The target is shikimate dehydrogenase (NADP(+)), and the binder is a small helical protein.

Target sequence: MKAVYTLDDLASRGMLDAGADKPARLAVIGHPIAHSASPKMHQAALDAHGIDARYIRIDVEPGQVAECFRQMRGLGFIGCNVTVPHKLEAMENCEVHPDAVALGAVNTIRFDGDATRGFNTDGPGFASAIEDDFGVEFAALSVVIAGAGGGAGQAIATQGCLSGVRKLVLVNRTVDKLTGLVVRLERISGNTEIVALSFDDPSLAAHCLACELVVNTSSVGLKAGDPSILASDCLKKDHLVYDTIYQPPVTPLLALANEAGSRTSNGLSMLVNQGALAFRHWFPGTDPLPMMKQVFRQE

Starting binder sequence: SEEEARREAYAQLDLQIDFAERIFEKFRRQGEGKDARLFVDFGPVNLLYAIEDSDELTAEDRRYLSRRLKKAIRKMERELRR

A model of the two together, with the target as the first chain:
């Protein structure tokens, strides 16, 4: 068995499964791919459900995704996850679910006979993580997104609109960086109210306190010595506070939220929940989330 | 190295622009233009604003990458108006 496979290894079932006790039927594809966390959680879920399959890593060169999908289908693969840099190339080479169009990327592929279907579980994975971690209905919330001008912030704002949250408060260093985002989000916002603020807006604390959920989507808190992205007057007892950073597991924002008596969680749950949603695309009716969570607790 | 990272970033953008243009044309052929509009708004345009908001890119790299991406976006926007 190999730690990382390539397209050459897909030449035959015999080459692919040499030295293995189960057929490879699922994969994550990327370039590079050696450090993906996806195989660990998916293999544990496969084993817990008694599914006779391996989930492998395939290093796929840019421009080779169509050929990779063709070979996988010919070998009887069930599907794959797609990561950097292939999310757009995968989108070109599949039937794209409508939500994945709005989220701008495909990260999950399912092979249905002659059809190749593409999904996005990153956005819905965030929504599911909030519901799982906090025991709430995501669509019923008003949400603050700190760092909304960055890629993660834009994606989470988009998911808020697709889920139909009551309100999005978008916060960035400058409000000018949010103007275009607000216009685009209004095409899909339905009844969702959208507000854009800078971090120095005197109404910021009031907006945070009026919302149930506060989310950091920026990299502030990743480095030693980073401040909290929001001040303590933005936080309250029983607030829901989420940081998309999960290393460190307790960021300055989460530490401040804990001191305020808030309920907190970090981006590890988003990682796990997007994986669980992908698994359910391949195996409807399963519940992989408990096993996937257990995999990351033992570290 | 910094030079190797810059060359790779530029090559990656060019490749992603090629895929974006093909995805855009795919969505235009498949239907009513709704998916093509959504793709432009939430793919390339979001990427443009993220590049322009980046503290990690030099001013020179931001200008170069933004210029390349803006050109592709304008082409797609013109097609959407037809």
């Amino acid at each position: 068995m190999k730690a990382v496979y390539t397209l050459d290894d897909l030449a035959s079932r015999g080459m692919l499964d040499a030295g293995a006790d189960k057929p490879a039927r699922l994969a994550v594809i990327g370039h590079p791919i050696a450090h993906s966390a996806s195989p660990k959680m998916h293999q544990a879920a496969l084993d817990a459900h008694g599914i006779d399959a391996r989930y492998i890593r395939i290093d796929v060169e840019p421009g080779q995704v169509a050929e990779c999908f063709r070979q996988m289908r010919g070998l009887g693969f069930i599907g794959c996850n797609v990561t950097v840099p292939h999310k757009l190339e995968a989108m070109e080479n599949c039937e794209v679910h409508p939500d994945a169009v709005a989220l701008g990327a495909v990260n999950t592929i399912r092979f249905d006979g002659d059809a190749t279907r593409g999904f996005n579980t990153d956005g819905p994975g965030f929504a599911s993580a909030i519901e799982d971690d906090f025991g709430v209905e995501f669509a019923a919330l008003s949400v603050v997104i700190a760092g909304a001008g960055g890629g993660a912030g834009q994606a989470i704002a988009t998911q808020g609109c697709l889920s139909g949250v009551r309100k999005l408060v978008l916060v960035n260093r400058t409000v000018d960086k949010l103007t275009g985002l607000v216009v685009r989000l209004e095409r899909i916002s339905g009844n969702t109210e959208i507000v854009a603020l800078s971090f120095d807006d005197p109404s910021l604390a009031a907006h945070c306190l009026a919302c149930e959920l506060v989310v950091n989507t920026s990299s502030v808190g990743l480095k030693a010595g980073d401040p909290s992205i929001l001040a303590s007057d933005c936080l309250k007892k029983d607030h829901l506070v989420y940081d998309t950073i999960y290393q460190p597991p307790v960021t300055p924002l989460l530490a401040l939220a804990n001191e305020a008596g808030s309920r907190t969680s970090n981006g590890l749950s988003m990682l796990v929940n997007q994986g669980a949603l992908a698994f359910r695309h391949w195996f409807p009716g399963t519940d992989p989330l408990p096993m996937m969570k257990q995999v990351f607790r033992q570290e | 190295s910094e030079e190797e990272a810059r060359r790779e970033a530029y090559a990656q953008l060019d490749l992603q622009i090629d895929f974006a243009e093909r995805i855009f044309e795919k969505f235009r052929r498949q239907g009513e233009g709704k998916d093509a509009r959504l793709f432009v708004d939430f793919g390339p345009v979001n990427l443009l604003y993220a590049i322009e908001d980046s503290d990690e890119l030099t001013a020179e790299d931001r200008r170069y990458l933004s210029r390349r991406l803006k050109k592709a976006i304008r082409k797609m926007e013109r097609e959407l108006r037809r």

Every structure and every outcome described here is a model's prediction, not a laboratory measurement.

## Round 1: position 35

Asp35 sits on the binder's second helix, against the target's Val101. It is a charged side chain facing an oily one. What happens with leucine in place of Asp35?

The substitution is predicted to strengthen binding, and it becomes part of the current lead. Leu35 now reaches both Pro98 and Val101 on the target, and the binder's Leu38 gains contact with Val101 and Ala102. The likely reason is simple: an oily side chain suits this oily patch better than a charged one.

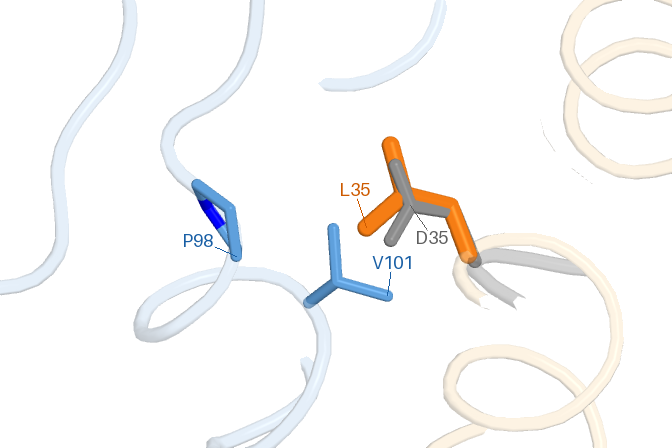
Leucine in place of Asp35, with the old side chain in gray, the new one in orange and the target's Pro98 and Val101 in blue. Each close-up shows one of several predicted models, with close polar atoms joined by dashes; the description keeps to bonds found in a majority of the models.

## Round 2: position 19

Phe19, on the binder's first helix, lies against the target's Glu89. Does isoleucine in place of Phe19, smaller and not aromatic, change much?

Predicted binding stays about the same, so the current lead stands. Ile19 keeps Glu89 and adds Leu88. Both side chains are oily, which may be why the exchange costs nothing.

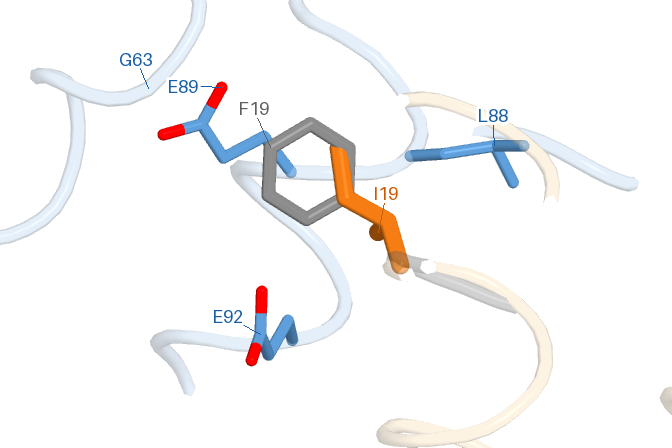
Isoleucine in place of Phe19, near the target's Gly63, Leu88, Glu89 and Glu92.

## Round 3: position 23

One turn along the same helix, Ile23 nestles among the target's Leu88, Met91 and Glu92. How much does that bulk matter? Alanine in place of Ile23 puts it to the test.

This one is predicted to weaken binding, and it is dropped. Ala23 touches only Glu92; Leu88 and Met91 lose their partner here. Alanine is probably too small to fill the space.

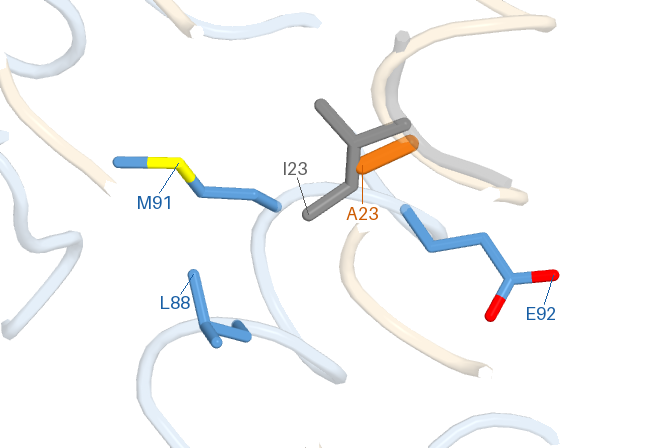
Alanine in place of Ile23, beside the target's Leu88, Met91 and Glu92.

## Round 4: positions 39, 42 and 53

Three substitutions arrive together on the second helix: tyrosine in place of Phe39, valine in place of Phe42, and lysine in place of Asp53. Phe39 touches Leu88, Met91 and Val101; Phe42 covers Ala102, Arg184, Leu185 and Ile188; Asp53 hydrogen-bonds with Asn172 and Arg173. Can the interface absorb all three?

The set is predicted to weaken binding by a large margin, and the current lead is kept. Val42 loses Leu185 and Ile188, Tyr39 loses Leu88, and Lys53 sits near the target's Lys177, which carries the same charge. Lost oily contact and charge repulsion may both contribute, but the round cannot separate them.

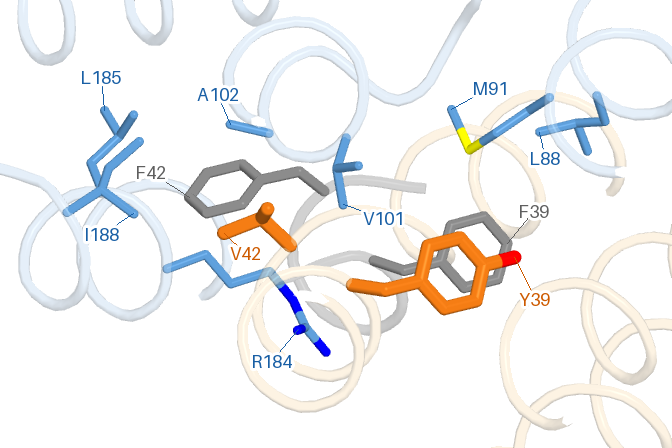
Valine in place of Phe42 and tyrosine in place of Phe39, with the target's Leu88, Met91, Val101, Ala102, Arg184, Leu185 and Ile188.

## Round 5: position 38

Leu38 rests on the target's Val101 and Ala102. If trimming Ile23 was costly, is alanine in place of Leu38 costly too?

Here the prediction barely moves, and the lead is unchanged. Ala38 only grazes Val101 and Ala102, while contacts elsewhere shift both ways. Leu38's bulk seems to matter less than Ile23's.

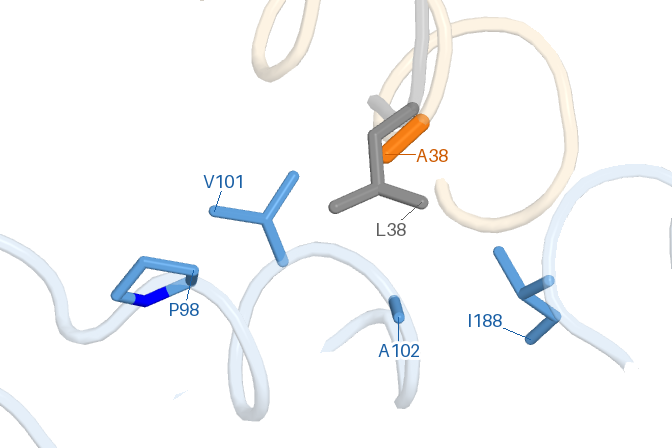
Alanine in place of Leu38, near the target's Pro98, Val101, Ala102 and Ile188.

## Round 6: position 38 again

Now the side chain stays large but becomes more flexible: methionine in place of Leu38, facing the same Val101 and Ala102. Is there anything to gain?

Again binding is predicted to be about the same, and nothing is carried forward. Met38 touches the same two residues, as one might expect of another oily side chain of similar size.

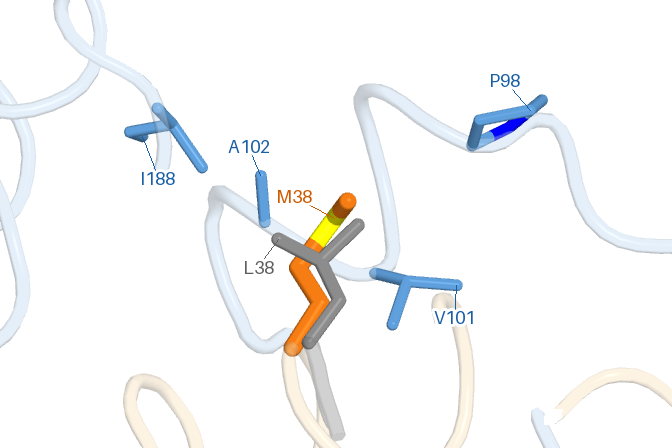
Methionine in place of Leu38, near the target's Pro98, Val101, Ala102 and Ile188.

## Round 7: positions 19, 38 and 49

This round combines lysine in place of Phe19, glutamine in place of Leu38, and tryptophan in place of Tyr49. Phe19 touches Glu89, Leu38 touches Val101 and Ala102, and Tyr49 touches Gly180 and Arg184. Which way does the sum fall?

Neither way: no clear change is predicted, and the lead remains. Lys19 forms a salt bridge with Glu92, and Trp49 moves onto Gly149, Gly150, Gly151 and Gln154. Gln38, however, makes only slight contact, and hydrogen bonds from Gln16 and Asn46 disappear. Gains and losses may cancel, though the round doesn't show which matter.

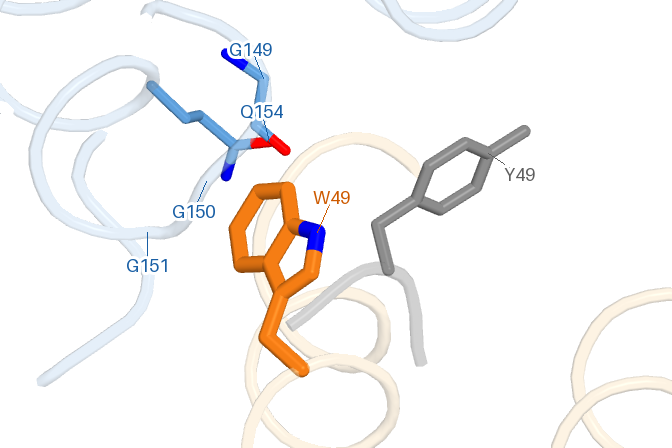
Tryptophan in place of Tyr49, with the old binder laid onto the new pose and the target's Gly149, Gly150, Gly151 and Gln154.

## Round 8: positions 22, 35 and 42

Arg22 forms a salt bridge with the target's Glu92, Leu35 touches Pro98 and Val101, and Phe42 covers Ala102, Arg184, Leu185 and Ile188. What follows from tyrosine in place of Arg22, tyrosine in place of Leu35, and glutamate in place of Phe42?

Together they are predicted to weaken binding severely, and all three are discarded. The salt bridge goes, Tyr35 loses Val101, and Glu42 gives up Arg184, Leu185 and Ile188, despite a new hydrogen bond to Thr158. Placing a charge where an oily ring sat is a plausible part of the cost, but the blame is shared among three changes.

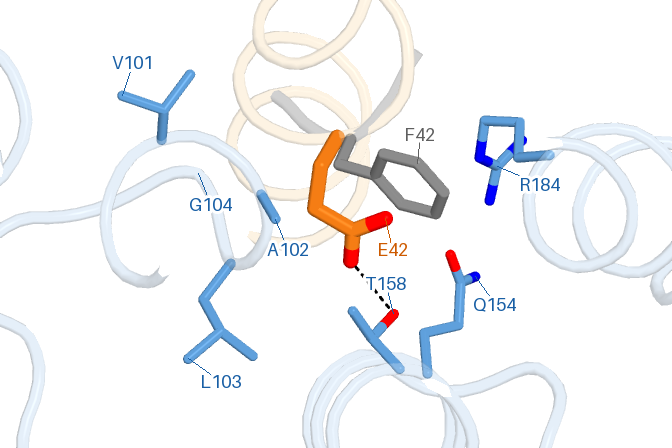
Glutamate in place of Phe42, with the target's Val101, Ala102, Leu103, Gly104, Gln154, Thr158 and Arg184.

## Round 9: positions 19 and 26

Isoleucine in place of Phe19 returns, now joined by arginine in place of Lys26. Lys26's side chain hydrogen-bonds to the target's backbone at Met91, Glu92 and Cys94. Does a different positive side chain do the job as well?

The pair is predicted to strengthen binding and joins the current lead. Arg26 still bonds to the backbone at Met91 and Cys94, and Ile19 touches Leu88, Glu89 and Glu92. Since isoleucine alone made no difference in round 2, the gain probably depends on arginine, alone or in combination with it.

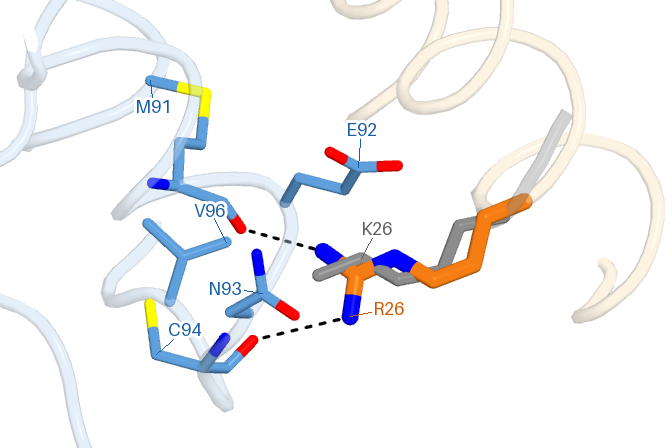
Arginine in place of Lys26, near the target's Met91, Glu92, Asn93, Cys94 and Val96.

## Round 10: positions 43 and 45

Gly43 and Val45 both make only slight contact, with Gly104 and with Gln154 and Arg184 respectively. Is there room for tyrosine in place of Gly43, alongside serine in place of Val45?

The two are predicted to weaken binding, so the lead is untouched. Tyr43 does reach Leu88 and Gly104, yet Phe42 loses Gln154 and Asn46 loses a hydrogen bond to Gly104. Perhaps the bulky ring disturbs its neighbours, but serine's share is unknown.

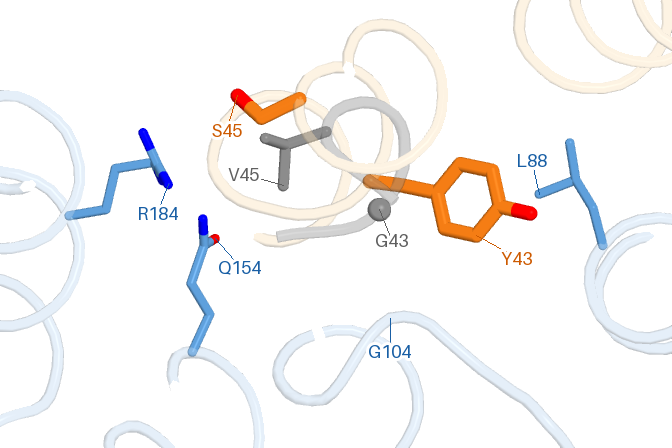
Tyrosine in place of Gly43 and serine in place of Val45, with the target's Leu88, Gly104, Gln154 and Arg184.

## Round 11: position 12

Gln12, on the first helix, touches the target's Pro62 and Pro85. Does isoleucine in place of Gln12 suit two prolines better?

Predicted binding hardly differs, and the substitution is not adopted. Ile12 meets the same prolines, while Glu8 picks up a hydrogen bond to His31. The contacts don't explain why these additions bring no benefit.

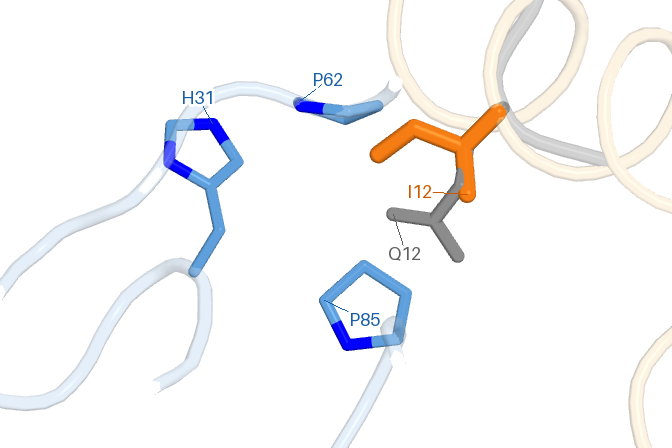
Isoleucine in place of Gln12, near the target's His31, Pro62 and Pro85.

## Round 12: position 35 again

Leu35 spans Pro98 and Val101. Is valine in place of Leu35, oily but shorter, enough?

It is predicted to weaken binding, and leucine stays. Val35 keeps Val101 but no longer reaches Pro98, which suggests that size counts here as well as oiliness.

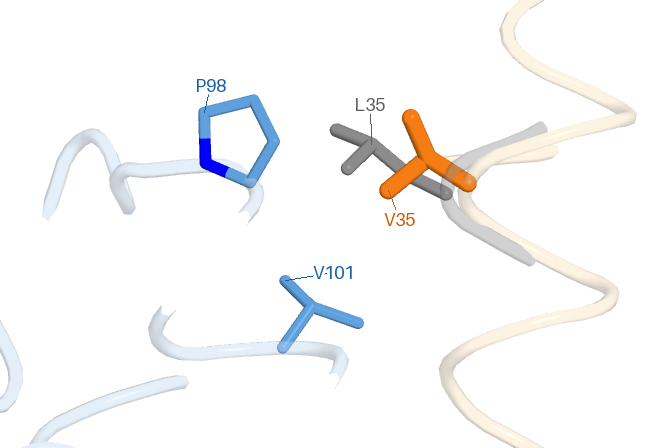
Valine in place of Leu35, beside the target's Pro98 and Val101.

## Round 13: positions 22, 27 and 52

Consider serine in place of Arg22, proline in place of Phe27, and glutamine in place of Glu52. Arg22 pairs with Glu92, Phe27 lies on Val96 and Val101, and Glu52 has no lasting contact with the target. How well does the first helix cope?

Badly, by this prediction: binding is expected to weaken greatly, and the lead is kept. The model cannot place any of the three new residues reliably against the target. Proline tends to disrupt helices, a likely factor, though the loss of Arg22's charge may also count.

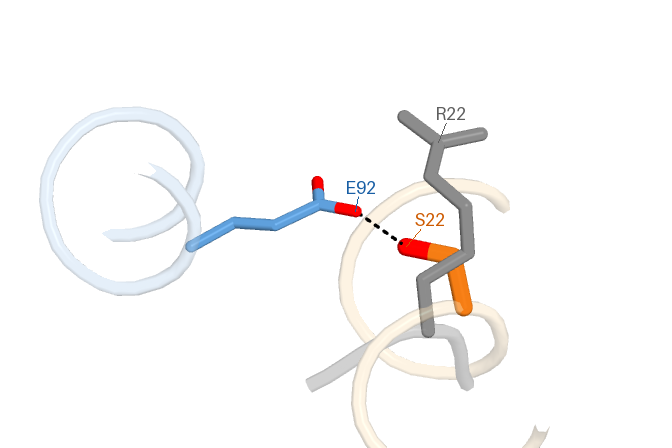
Serine in place of Arg22, with the target's Glu92.

## Round 14: positions 38 and 45

Glutamine in place of Leu38 is paired with tyrosine in place of Val45. Leu38 rests on Val101 and Ala102, while Val45 only brushes Gln154 and Arg184. Can a larger side chain at 45 offset a polar one at 38?

Binding is predicted to come out level, and neither is carried forward. Tyr45 settles on Arg184, but Gln38 touches its surroundings lightly and Ile23 loses Leu88. The effects may offset each other.

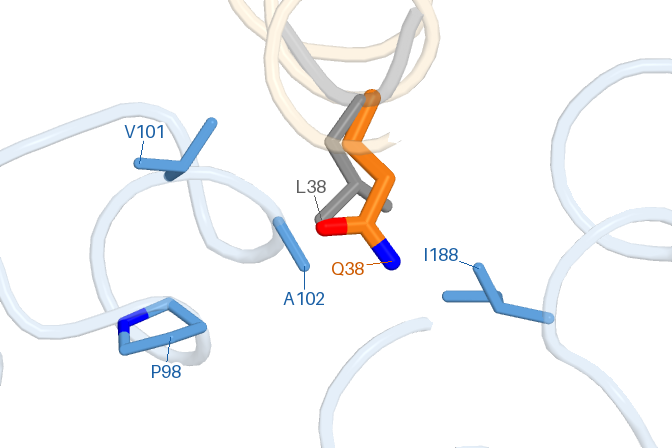
Glutamine in place of Leu38, near the target's Pro98, Val101, Ala102 and Ile188.

## Round 15: positions 12, 37 and 45

Isoleucine in place of Gln12 and tyrosine in place of Val45 come back, with glutamine in place of Arg37. Arg37 lies against the target's Arg187, positive beside positive. What does the trio do?

It is predicted to strengthen binding, and all three enter the current lead. Gln37 barely meets Arg187, Tyr45 rests on Arg184, and Asn46 gains hydrogen bonds to Leu103 and Gln154. Relief of the like charges is a reasonable guess, but Arg37 was never changed alone.

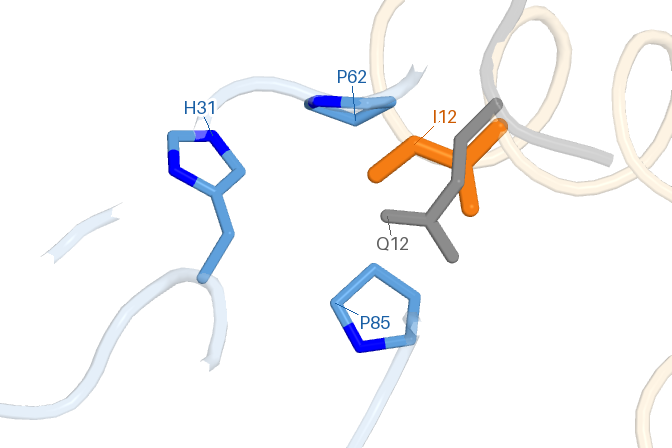
Isoleucine in place of Gln12, with the target's His31, Pro62 and Pro85.

## Round 16: position 45 again

Tyr45 now lies on the target's Arg184. Does the aromatic ring matter, or does glutamine in place of Tyr45 serve equally?

The two are predicted to be about equal, so tyrosine stays. Gln45 touches both Gln154 and Arg184, while Arg26 loses its bond to Cys94. A ring does not seem essential here.

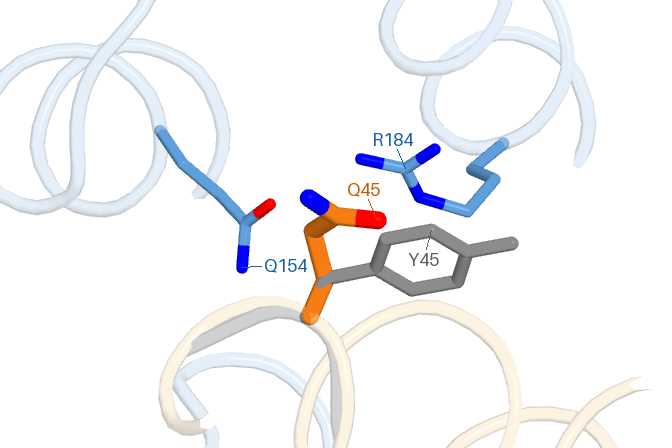
Glutamine in place of Tyr45, near the target's Gln154 and Arg184.

## The design that remains

The best design is the lead from round 15, carrying Ile12, Ile19, Arg26, Leu35, Gln37 and Tyr45. It is predicted to bind far more strongly than the starting design.

Final binder sequence: SEEEARREAYAILDLQIDIAERIFERFRRQGEGKLAQLFVDFGPYNLLYAIEDSDELTAEDRRYLSRRLKKAIRKMERELRR

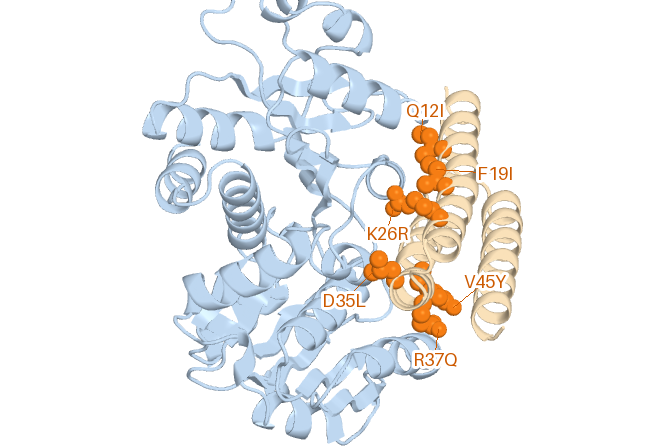
The whole final complex, with the target in pale blue, the binder in pale orange and the side chains that differ from the start as orange spheres.

## What this target wants from a binder

The predictions favor an oily core supported by well-placed polar contacts. Position 35 wants leucine: aspartate and valine both do worse alone, and tyrosine appears only in a failing set. Position 23 needs more bulk than alanine to fill the space by Leu88 and Met91. Phe42 and Phe27 look worth keeping, though their replacements were tested only alongside other changes.

Around the oily core, Arg22 pairs with the target's Glu92, and a positive side chain at 26 reaches the backbone near Met91 and Cys94, with arginine apparently preferred. Positions 19 and 38 are forgiving, and 45 accepts tyrosine or glutamine.

The predictions advise against charge in the oily patch at 35, and more tentatively at 42. They also give reason for caution about proline within the first helix, bulk at Gly43, and positive side chains near the target's own Arg187 and Lys177.